# Side-chain replacements in a minibinder against a DUF1836 protein

The target was a DUF1836 domain-containing protein from Paenibacillus.

Target sequence: MSSYERINRQVRDMVTYSLSRFELANVLLSLCGKGEKSPSDILFGAWIRADGSADPERLPPGPLPSIAEKLMRCGVRKGFSLHEISDLGKLLEFSTLSASAMQNWVKRDFKPYFECPGAGKKYSFDQTALLLMIDDLKANLDFDSIRRLFAILFQSAGLSPLSVFAFYSGMYEELNRQQAWDSLNTELLEKTVREQAAKTANAVPDLTADQREAVRNFLFVAVISVQAAKLQALARRYCQATLYRRNF

Starting binder sequence: SDEALAQAFMQKYLSKDFKADLEAALALGREESGEISAEELRNVLRNIMKHHGHEFDAALADGFIRVVMR

Structure prediction before any mutation:
């Protein structure tokens, strides 16, 4: 067995902490007093999932990230700083959320949504969800398109950004469970995602027909954007891996 | 001990993104040859650590390298 094969096997088997978007959405909902599980239970469940098998030849697991530990032990009651949101993004699978990008979004590109960030420059859980959604959508949409969609959903329809983030994060996990992304048939994939978006939008109460159509279409675009972000992260990683191997 | 140094390395630097970066670099190197030297692995680790904003700690990195190359 080559040294690359031996080392790669050891590295592959190392345990690290990661959250799905749906797990993060549920943590945020729990911090708002919604849902059945505490933030600690959700975060601990993700850690147990990551550290599931005891192999005596496996290298020790990495550290529990400090933001996850803080949420498990002390909680966050009113919101997050941009630095803390950046740390949350580091837990999130295939996310590249950065504090510097978010500074531009809150101060310039999406300023009306962030004008009253709470005391101590903490952003609400809904504002945190908005930042996570911007990061997902920017892979495929320009900022003007994102702002127009936000106006329809969060101003006109009055939906909670956190609820919408949870809706499409949950859709993404359901589509993963169905193995929807394995299809090479684009028409079947489109139909499957459209059906899931319709099901989710139909469960939202108190929408006009026009608002429900807008929600359905947004959920379709958002969940596709999450999958696109996964593929983009893969491409970026291999570009960087080529650079990591440069000799000097 | 090397085990203690490798544990300290992982406690200090290991994250899901660090792991994925290392996996990708090893995968590309495997395509080129079947063997990697300790020097080559150290260079990969240095570059990943730089990308993640970490100062390179040779003692911790070398302990990790010696454990994984056994």
């Amino acid at each position: 067995m080559s040294s690359y094969e031996r080392i790669n096997r050891q590295v592959r088997d190392m345990v690290t902490y990661s959250l799905s978007r749906f797990e993060l959405a549920n943590v945020l909902l729990s911090l708002c007093g919604k849902g059945e599980k505490s933030p600690s239970d959700i975060l601990f469940g993700a850690w147990i999932r990551a550290d599931g098998s005891a192999d005596p030849e496996r290298l020790p697991p990495g550290p529990l990230p400090s933001i996850a530990e803080k949420l498990m032990r002390c909680g966050v009651r009113k919101g997050f700083s941009l630095h803390e949101i950046s740390d949350l993004g580091k837990l999130l699978e295939f996310s590249t959320l950065s504090a510097s990008a978010m500074q531009n979004w809150v101060k310039r590109d999406f300023k009306p949504y962030f004008e009253c960030p709470g005391a101590g420059k903490k952003y609400s859980f809904d504002q945190t969800a908005l930042l996570l959604m911007i990061d997902d959508l920017k892979a495929n949409l320009d900022f003007d398109s994102i702002r127009r969609l936000f106006a329809i959903l969060f101003q006109s329809a009055g939906l909670s950004p956190l609820s919408v983030f949870a809706f499409y994060s949950g859709m993404y996990e359901e589509l993963n469970r169905q193995q929807a992304w394995d299809s090479l048939n684009t028409e079947l994939l489109e139909k499957t995602v459209r059906e899931q978006a319709a099901k989710t939008a139909n469960a939202v109460p108190d929408l006009t027909a026009d608002q429900r159509e807008a929600v359905r279409n947004f959920l379709f675009v958002a969940v596709i954007s999450v999958q696109a972000a996964k593929l983009q992260a893969l491409a970026r990683r291999y570009c960087q891996a080529t650079l990591y191997r440069r000799n000097f | 001990s090397d085990e203690a140094l490798a544990q300290a390395f992982m406690q200090k630097y290991l994250s899901k993104d660090f792991k994925a970066d290392l996996e990708a670099a090893l995968a590309l190197g495997r395509e080129e040859s079947g063997e990697i030297s300790a020097e080559e692995l150290r260079n990969v680790l240095r570059n990943i650590m730089k990308h993640h904003g970490h100062e390179f700690d040779a003692a911790l990195a070398d302990g990790f390298i010696r454990v994984v190359m056994r």

All structures and binding effects described here were computed, not measured.

## The binder's second helix

The first mutant combined p.Lys19Gln and p.Leu26Tyr in the binder's second helix. Lys19 had lain against target Val11, Arg12, Met14 and Thr16, hydrogen-bonding to the backbone of Arg12 and Met14, while Leu26 had covered target Tyr4, Ile7, Asn8 and Val11. Predicted binding was much weaker, and the starting sequence remained the working design. No reliable complex emerged. Glutamine may have fallen short of the backbone carbonyls, or tyrosine may have crowded a site that fitted leucine.

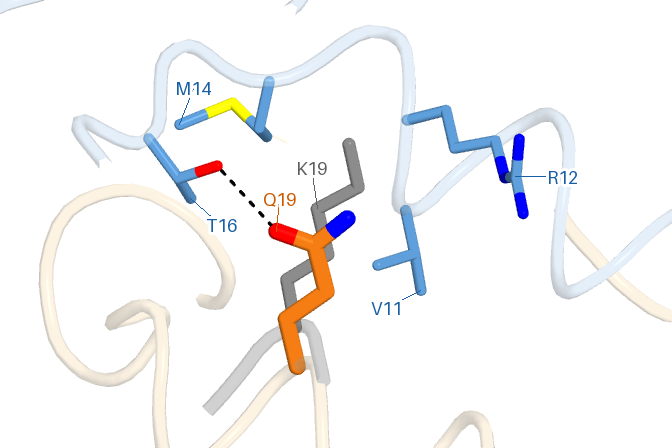
Binder p.Lys19Gln with target Val11, Arg12, Met14 and Thr16; old side chains are gray, new ones orange and target residues blue. Here and below, any dashes link polar atoms that lie close in one sampled model; the description keeps to bonds found in a majority of the models.

Next came p.Ala27Ile and p.Glu32Asp. Ala27 had grazed target Tyr238, and Glu32 had formed a salt bridge with target Arg245. Predicted binding was essentially unchanged, and neither replacement was kept. Asp32 preserved the bridge despite its shorter reach, while Ile27 only brushed target Asn8 and Tyr238, probably burying little extra surface.

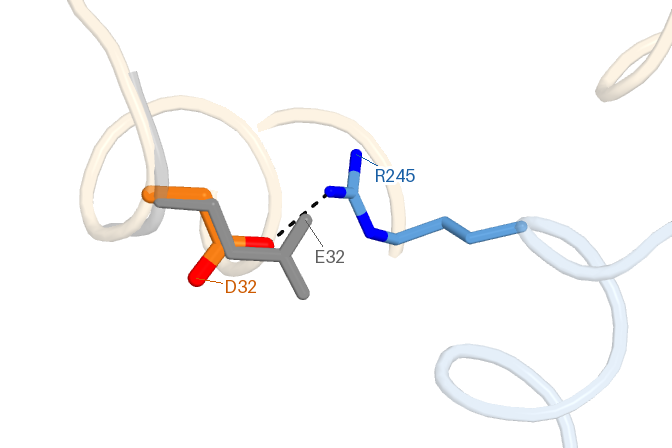
Binder p.Glu32Asp beside target Arg245.

With p.Asp17Tyr and p.Gly29Tyr, the helix received two aromatic rings. Asp17 had paired its charge with target Arg237, and Gly29 had sat just within reach of target Tyr4 and Arg245. The mutant was discarded with far weaker predicted binding. It could not be placed confidently, so a lost salt bridge and crowding at the former glycine both remained possible causes.

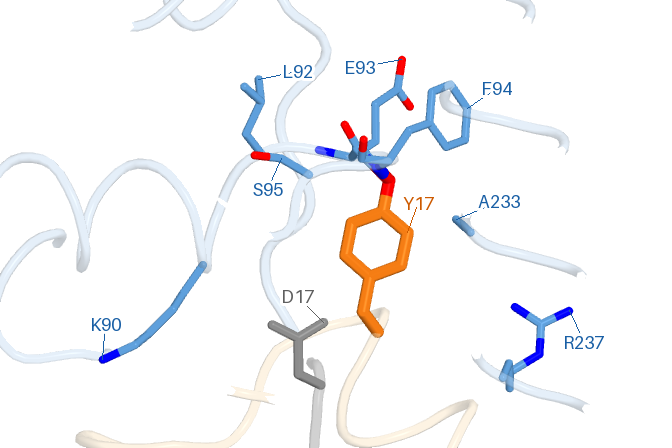
Binder p.Asp17Tyr near target Arg237, Glu93 and Phe94.

The pair p.Lys16Glu and p.Arg30Tyr removed two positive charges. Lys16 had touched target Ser18, Leu91 and Leu92 and hydrogen-bonded to the backbone of Lys90 and Leu92. Binder Arg30 had rested on target Tyr4 and formed a salt bridge with Glu5. Predicted binding weakened, so the working design stood. Glu16 retained target Ser18 and bonded to Thr16, while binder Tyr30 kept only target Tyr4. Losing either the backbone bonds, which a carboxylate cannot donate, or the salt bridge could have been responsible.

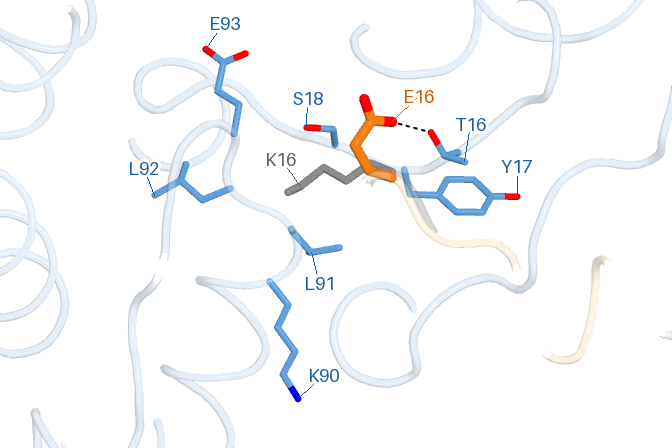
Binder p.Lys16Glu among target Thr16, Ser18, Lys90 and Leu92.

Another mutant joined p.Glu23Leu to p.Val44Ile in the third helix. Glu23 had scarcely reached target Asn8, Val11 and Arg12, and Val44 had leaned on target Arg245. Predicted binding was stronger, and this became the working design. Leu23 settled against all three target residues that glutamate had skimmed, and Ile44 stayed on target Arg245. Leucine plausibly suited the valine and the hydrocarbon stem of the arginine beside it, although the two replacements were not tested separately.

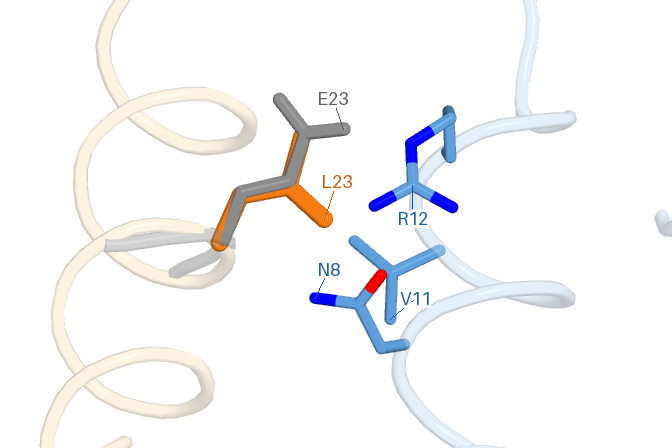
Binder p.Glu23Leu facing target Asn8, Val11 and Arg12.

## Around target Val11 and the nearby loops

On that background, p.Lys19Glu and p.Leu26Glu introduced two acids. Lys19 had still bonded to the backbone of target Arg12 and Met14, and Leu26 had contacted target Tyr4 and Ile7. Binding was predicted to be much weaker, and both were dropped. No dependable pose was found, but a carboxylate would probably suit neither backbone carbonyls nor a nonpolar patch.

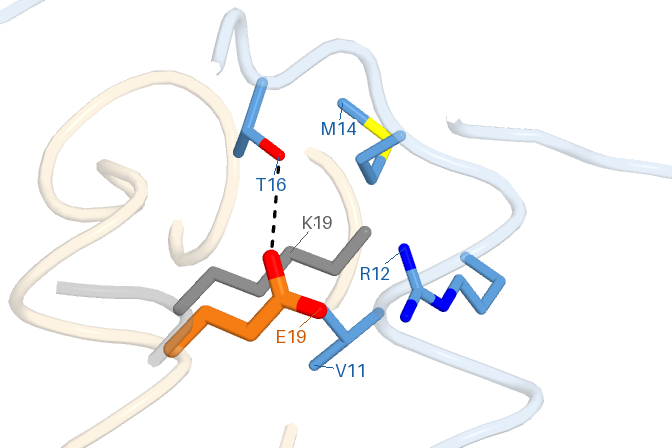
Binder p.Lys19Glu with target Val11, Arg12, Met14 and Thr16.

The same backbone-bonding lysine changed in p.Lys19Asp, accompanied by p.Glu35Tyr in the loop after the second helix. Glu35 had hydrogen-bonded to the side chain and backbone of target Ser3. Far weaker predicted binding ruled the pair out. The binder's placement was uncertain; short, acidic aspartate presumably could not stand in for lysine, and the loop may have lost its bonds too.

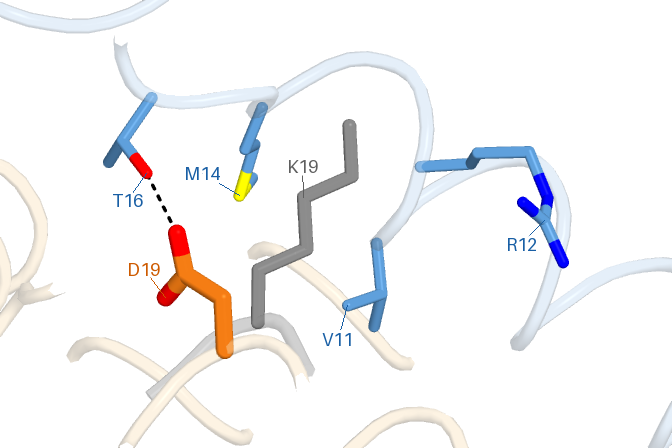
Binder p.Lys19Asp with target Val11, Arg12, Met14 and Thr16.

The next replacements were p.Lys16Tyr and p.Gly29Ile. Lys16 had bonded to the backbone of target Lys90 and Leu92, whereas Gly29 had hardly met target Tyr4 and Arg245. Predicted binding stayed about level, and the working design was retained. Tyr16 lay against target Ser18 and Glu93, and Ile29 against target Arg245. This packing may have offset the missing hydrogen bonds.

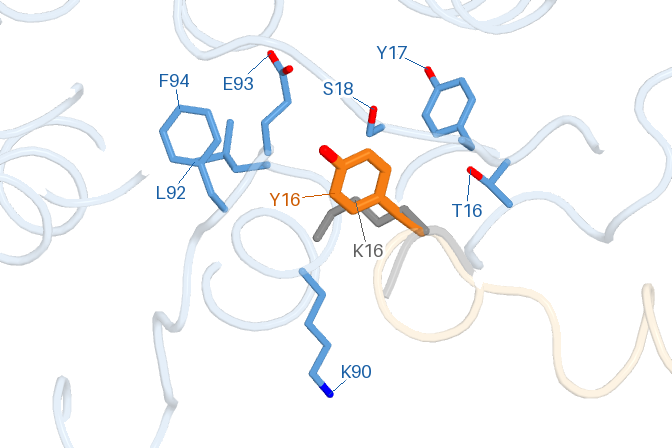
Binder p.Lys16Tyr near target Ser18, Lys90, Leu92 and Glu93.

In p.Leu22Tyr and p.Ile44Leu, two hydrophobic side chains changed. Leu22 had rested on target Val11, and Ile44 on target Arg245. The result was much weaker predicted binding, and neither was carried forward. There was no trustworthy complex to inspect. Tyrosine may have been too bulky beside the valine, though altered branching at binder position 44 could also have mattered.

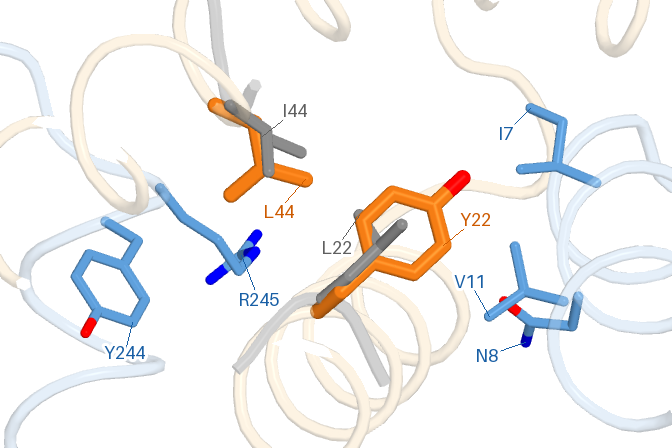
Binder p.Leu22Tyr and p.Ile44Leu with target Ile7, Asn8, Val11, Tyr244 and Arg245.

The adjacent replacements p.Ser15His and p.Lys16Ile sat at the entrance to the second helix. Ser15 had skimmed target Thr16, and Lys16 had held the backbone of target Lys90 and Leu92. Predicted binding was weaker, and the mutant was set aside. His15 made only glancing contacts, while Ile16 touched target Ser18 and Glu93. Isoleucine perhaps compensated for the lost bonds less well than tyrosine had, but the accompanying replacements differed.

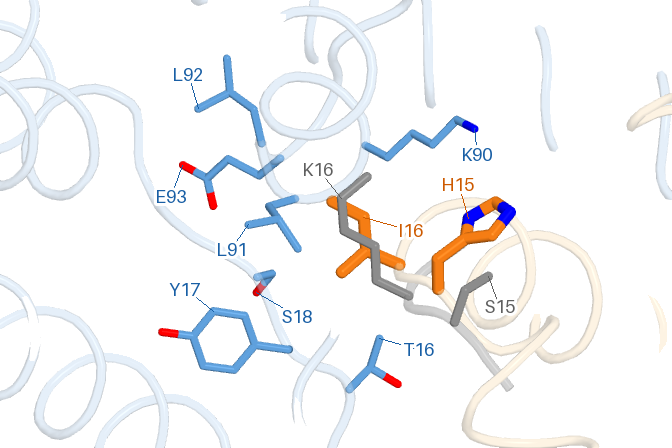
Binder p.Ser15His and p.Lys16Ile near target Thr16, Ser18, Lys90 and Glu93.

Then p.Lys16Tyr returned, with p.Phe64Tyr in the fourth helix. Lys16 had made the same backbone bonds, and Phe64 had lain against target Met14. This combination weakened predicted binding and was not kept. Tyr16 touched only target Ser18, and Tyr64 barely reached target Val11 and Met14. Since Tyr16 had appeared in a neutral mutant, the added hydroxyl at position 64 was a suspect, unless Ile29 had masked a cost earlier.

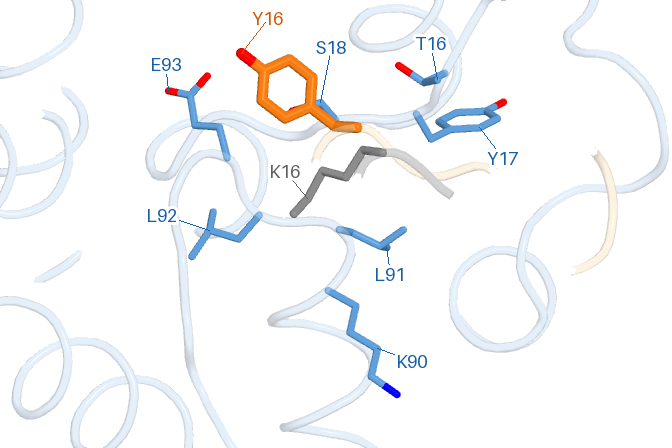
Binder p.Lys16Tyr among target Ser18, Lys90, Leu91 and Leu92.

A further mutant carried p.Lys19Ile and p.Ile44Val. Lys19 had combined packing with backbone bonds around target Arg12, and Ile44 had touched target Arg245. Predicted binding became far weaker, leaving the working design as it was. No convincing pose resulted. Valine had been tolerated in the starting binder, so the lysine's loss was the likelier cause: isoleucine offers hydrocarbon but no side-chain hydrogen-bond donor.

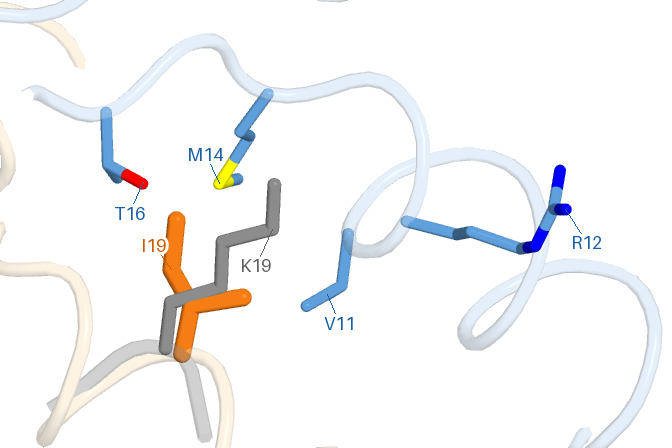
Binder p.Lys19Ile with target Val11, Arg12, Met14 and Thr16.

## Along the target's terminal helices

Threonine entered twice through p.Ala24Thr and p.Val68Thr. Ala24 had sat against target Arg237 and Tyr238. Val68, in the binder's fourth helix, had touched target Ile7 and bonded through its backbone to target Gln10. Weaker predicted binding meant that neither stayed. Thr24 added target Ala241, but Thr68 left target Ile7, its backbone bonding to Arg6 instead. Placing a hydroxyl at either nonpolar contact may have been costly.

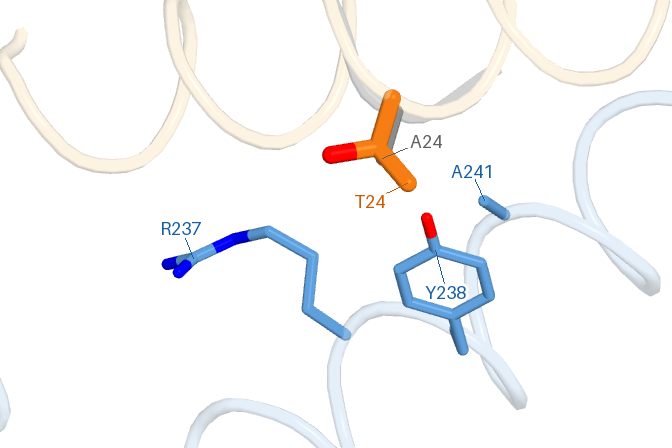
Binder p.Ala24Thr against target Arg237, Tyr238 and Ala241.

The following mutant paired p.Glu3Pro with p.Ala27Glu. Glu3, early in the binder's first helix, had made no lasting target contact, and Ala27 had by now rested on target Tyr238. Predicted binding strengthened, and both replacements entered the working design. Pro3 likewise lacked a steady partner, and Glu27 only grazed target Asn8 and Tyr238, so the contacts did not explain the gain.

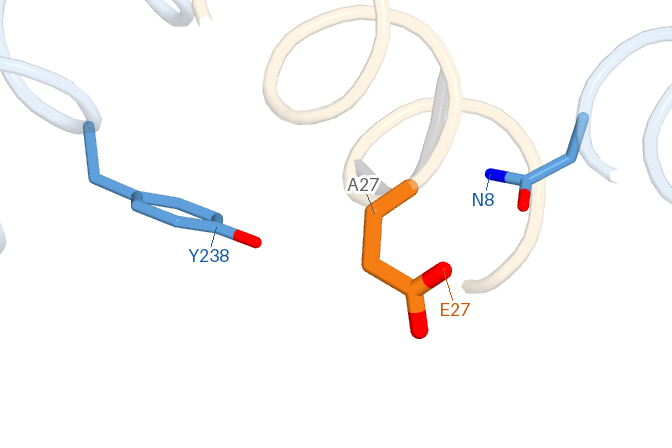
Binder p.Ala27Glu with target Asn8 and Tyr238.

Two leucines changed in p.Leu22Ile and p.Leu26Lys. Both had contacted target Val11, and Leu26 had also covered target Tyr4 and Ile7. Predicted binding was much weaker, and the leucines stayed. The mutant had no well-defined bound position. Burying lysine's charge in a nonpolar patch was a likely penalty, though isoleucine's branching close to the backbone might also have fitted poorly.

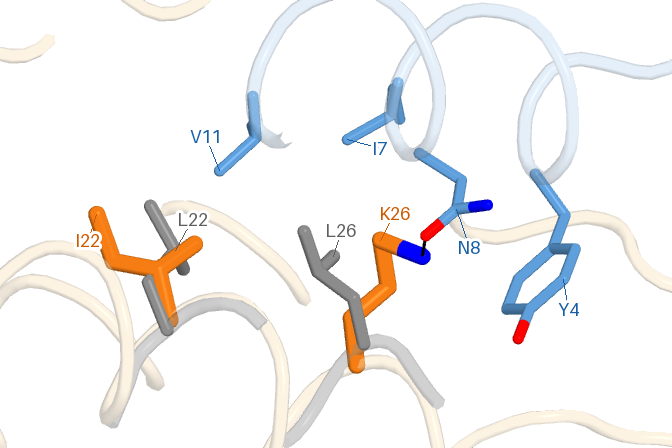
Binder p.Leu22Ile and p.Leu26Lys facing target Tyr4, Ile7, Asn8 and Val11.

Next, p.Met10Gln in the first helix accompanied p.Arg30Lys. Met10 had touched target Met14, Leu59 and Pro60, and Arg30 had lain along target Tyr4 and Glu5. With stronger predicted binding, this mutant became the working design. Binder Gln10 kept only target Met14, while Lys30 retained both of arginine's partners. The contacts gave no clear reason for the gain, but suggested that touching target Leu59 and Pro60 from position 10 was dispensable.

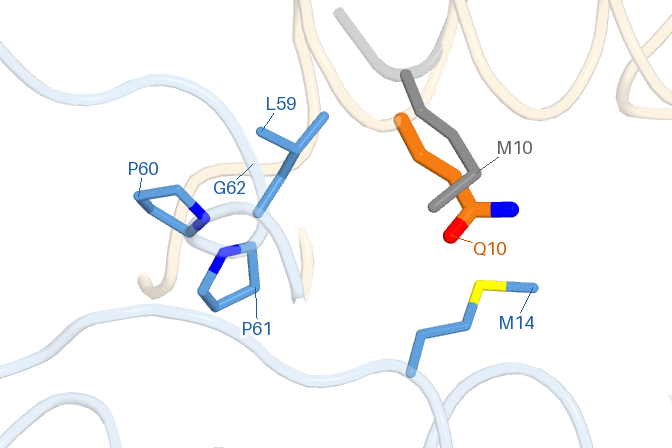
Binder p.Met10Gln near target Met14, Leu59 and Pro60.

The replacement p.Leu23Glu restored a starting residue, alongside p.Gly29Tyr. Leu23 had covered target Asn8, Val11 and Arg12, and Gly29 had lightly brushed target Tyr4 and Arg245. Predicted binding weakened greatly, and the pair was rejected. Glu23 held only target Val11, and Tyr29 met target Arg245, while binder Lys30 and Ile36 lost target Glu5 and Tyr4, respectively. Reduced packing at position 23 and displacement by the large ring may both have contributed.

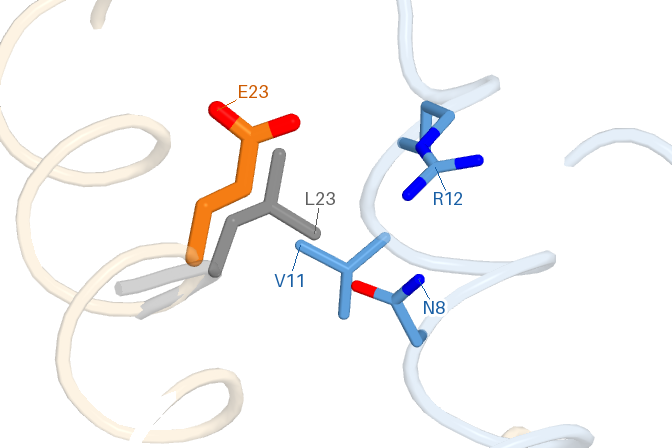
Binder p.Leu23Glu facing target Asn8, Val11 and Arg12.

Two binder loops changed with p.Leu14Pro and p.Ile36Arg. Leu14 had touched target Met14 and Thr16, and Ile36 had lain on target Ser3 and Tyr4, its backbone bonding to that serine. Predicted binding was far weaker, and neither was adopted. No credible arrangement emerged. Proline may have distorted one loop, or arginine disrupted the other's packing.

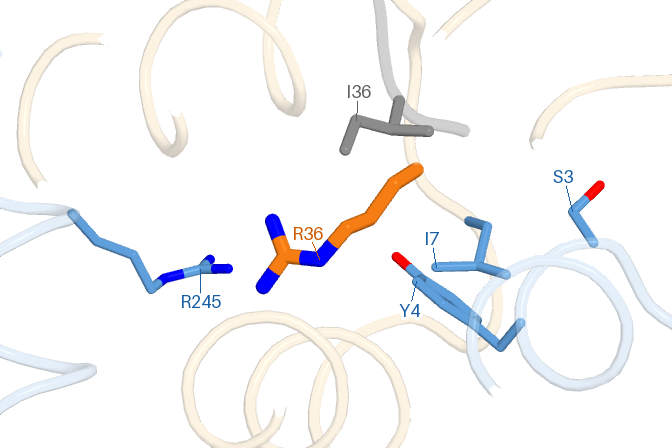
Binder p.Ile36Arg near target Ser3, Tyr4, Ile7 and Arg245.

## The whole interface

The best design carried p.Glu3Pro, p.Met10Gln, p.Glu23Leu, p.Ala27Glu, p.Arg30Lys and p.Val44Ile. Its predicted binding was much stronger than the starting binder's, and its interface was confidently modelled.

Final binder sequence: SDPALAQAFQQKYLSKDFKADLLAALELGKEESGEISAEELRNILRNIMKHHGHEFDAALADGFIRVVMR

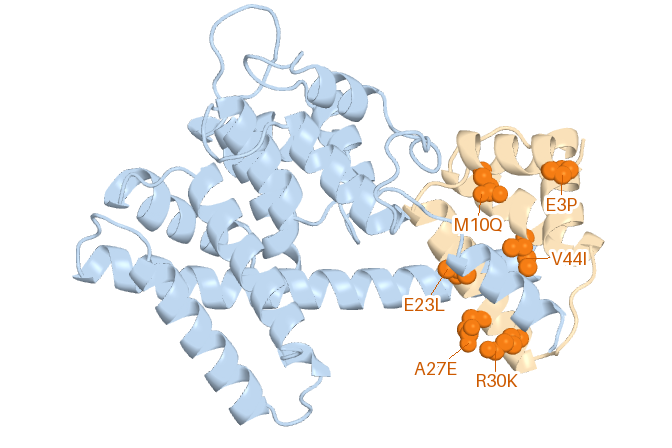
The final complex, with the target pale blue, the binder pale orange and side chains that differ from the start as orange spheres.

The predictions favored an interface built on the binder's second helix. Leucines at positions 22, 23 and 26 covered the target's N-terminal helix around Tyr4, Ile7 and Val11. Binder Lys19 and Lys16 supplied long hydrogen-bond donors to the target backbone, with position 16 the more forgiving. Binder Asp17 and Asp21 paired with target Arg237, and an acid at position 32 with target Arg245. Hydrophobic binder residues at positions 14, 36, 44, 64 and 68 supported this core.

Because replacements came in pairs, individual effects remained inferences. With that limit, the predictions argued against replacing binder Lys19, putting charge or an aromatic ring at position 26, introducing tyrosine at 22 or 29, and adding polarity to the supporting contacts at 36, 64 and 68.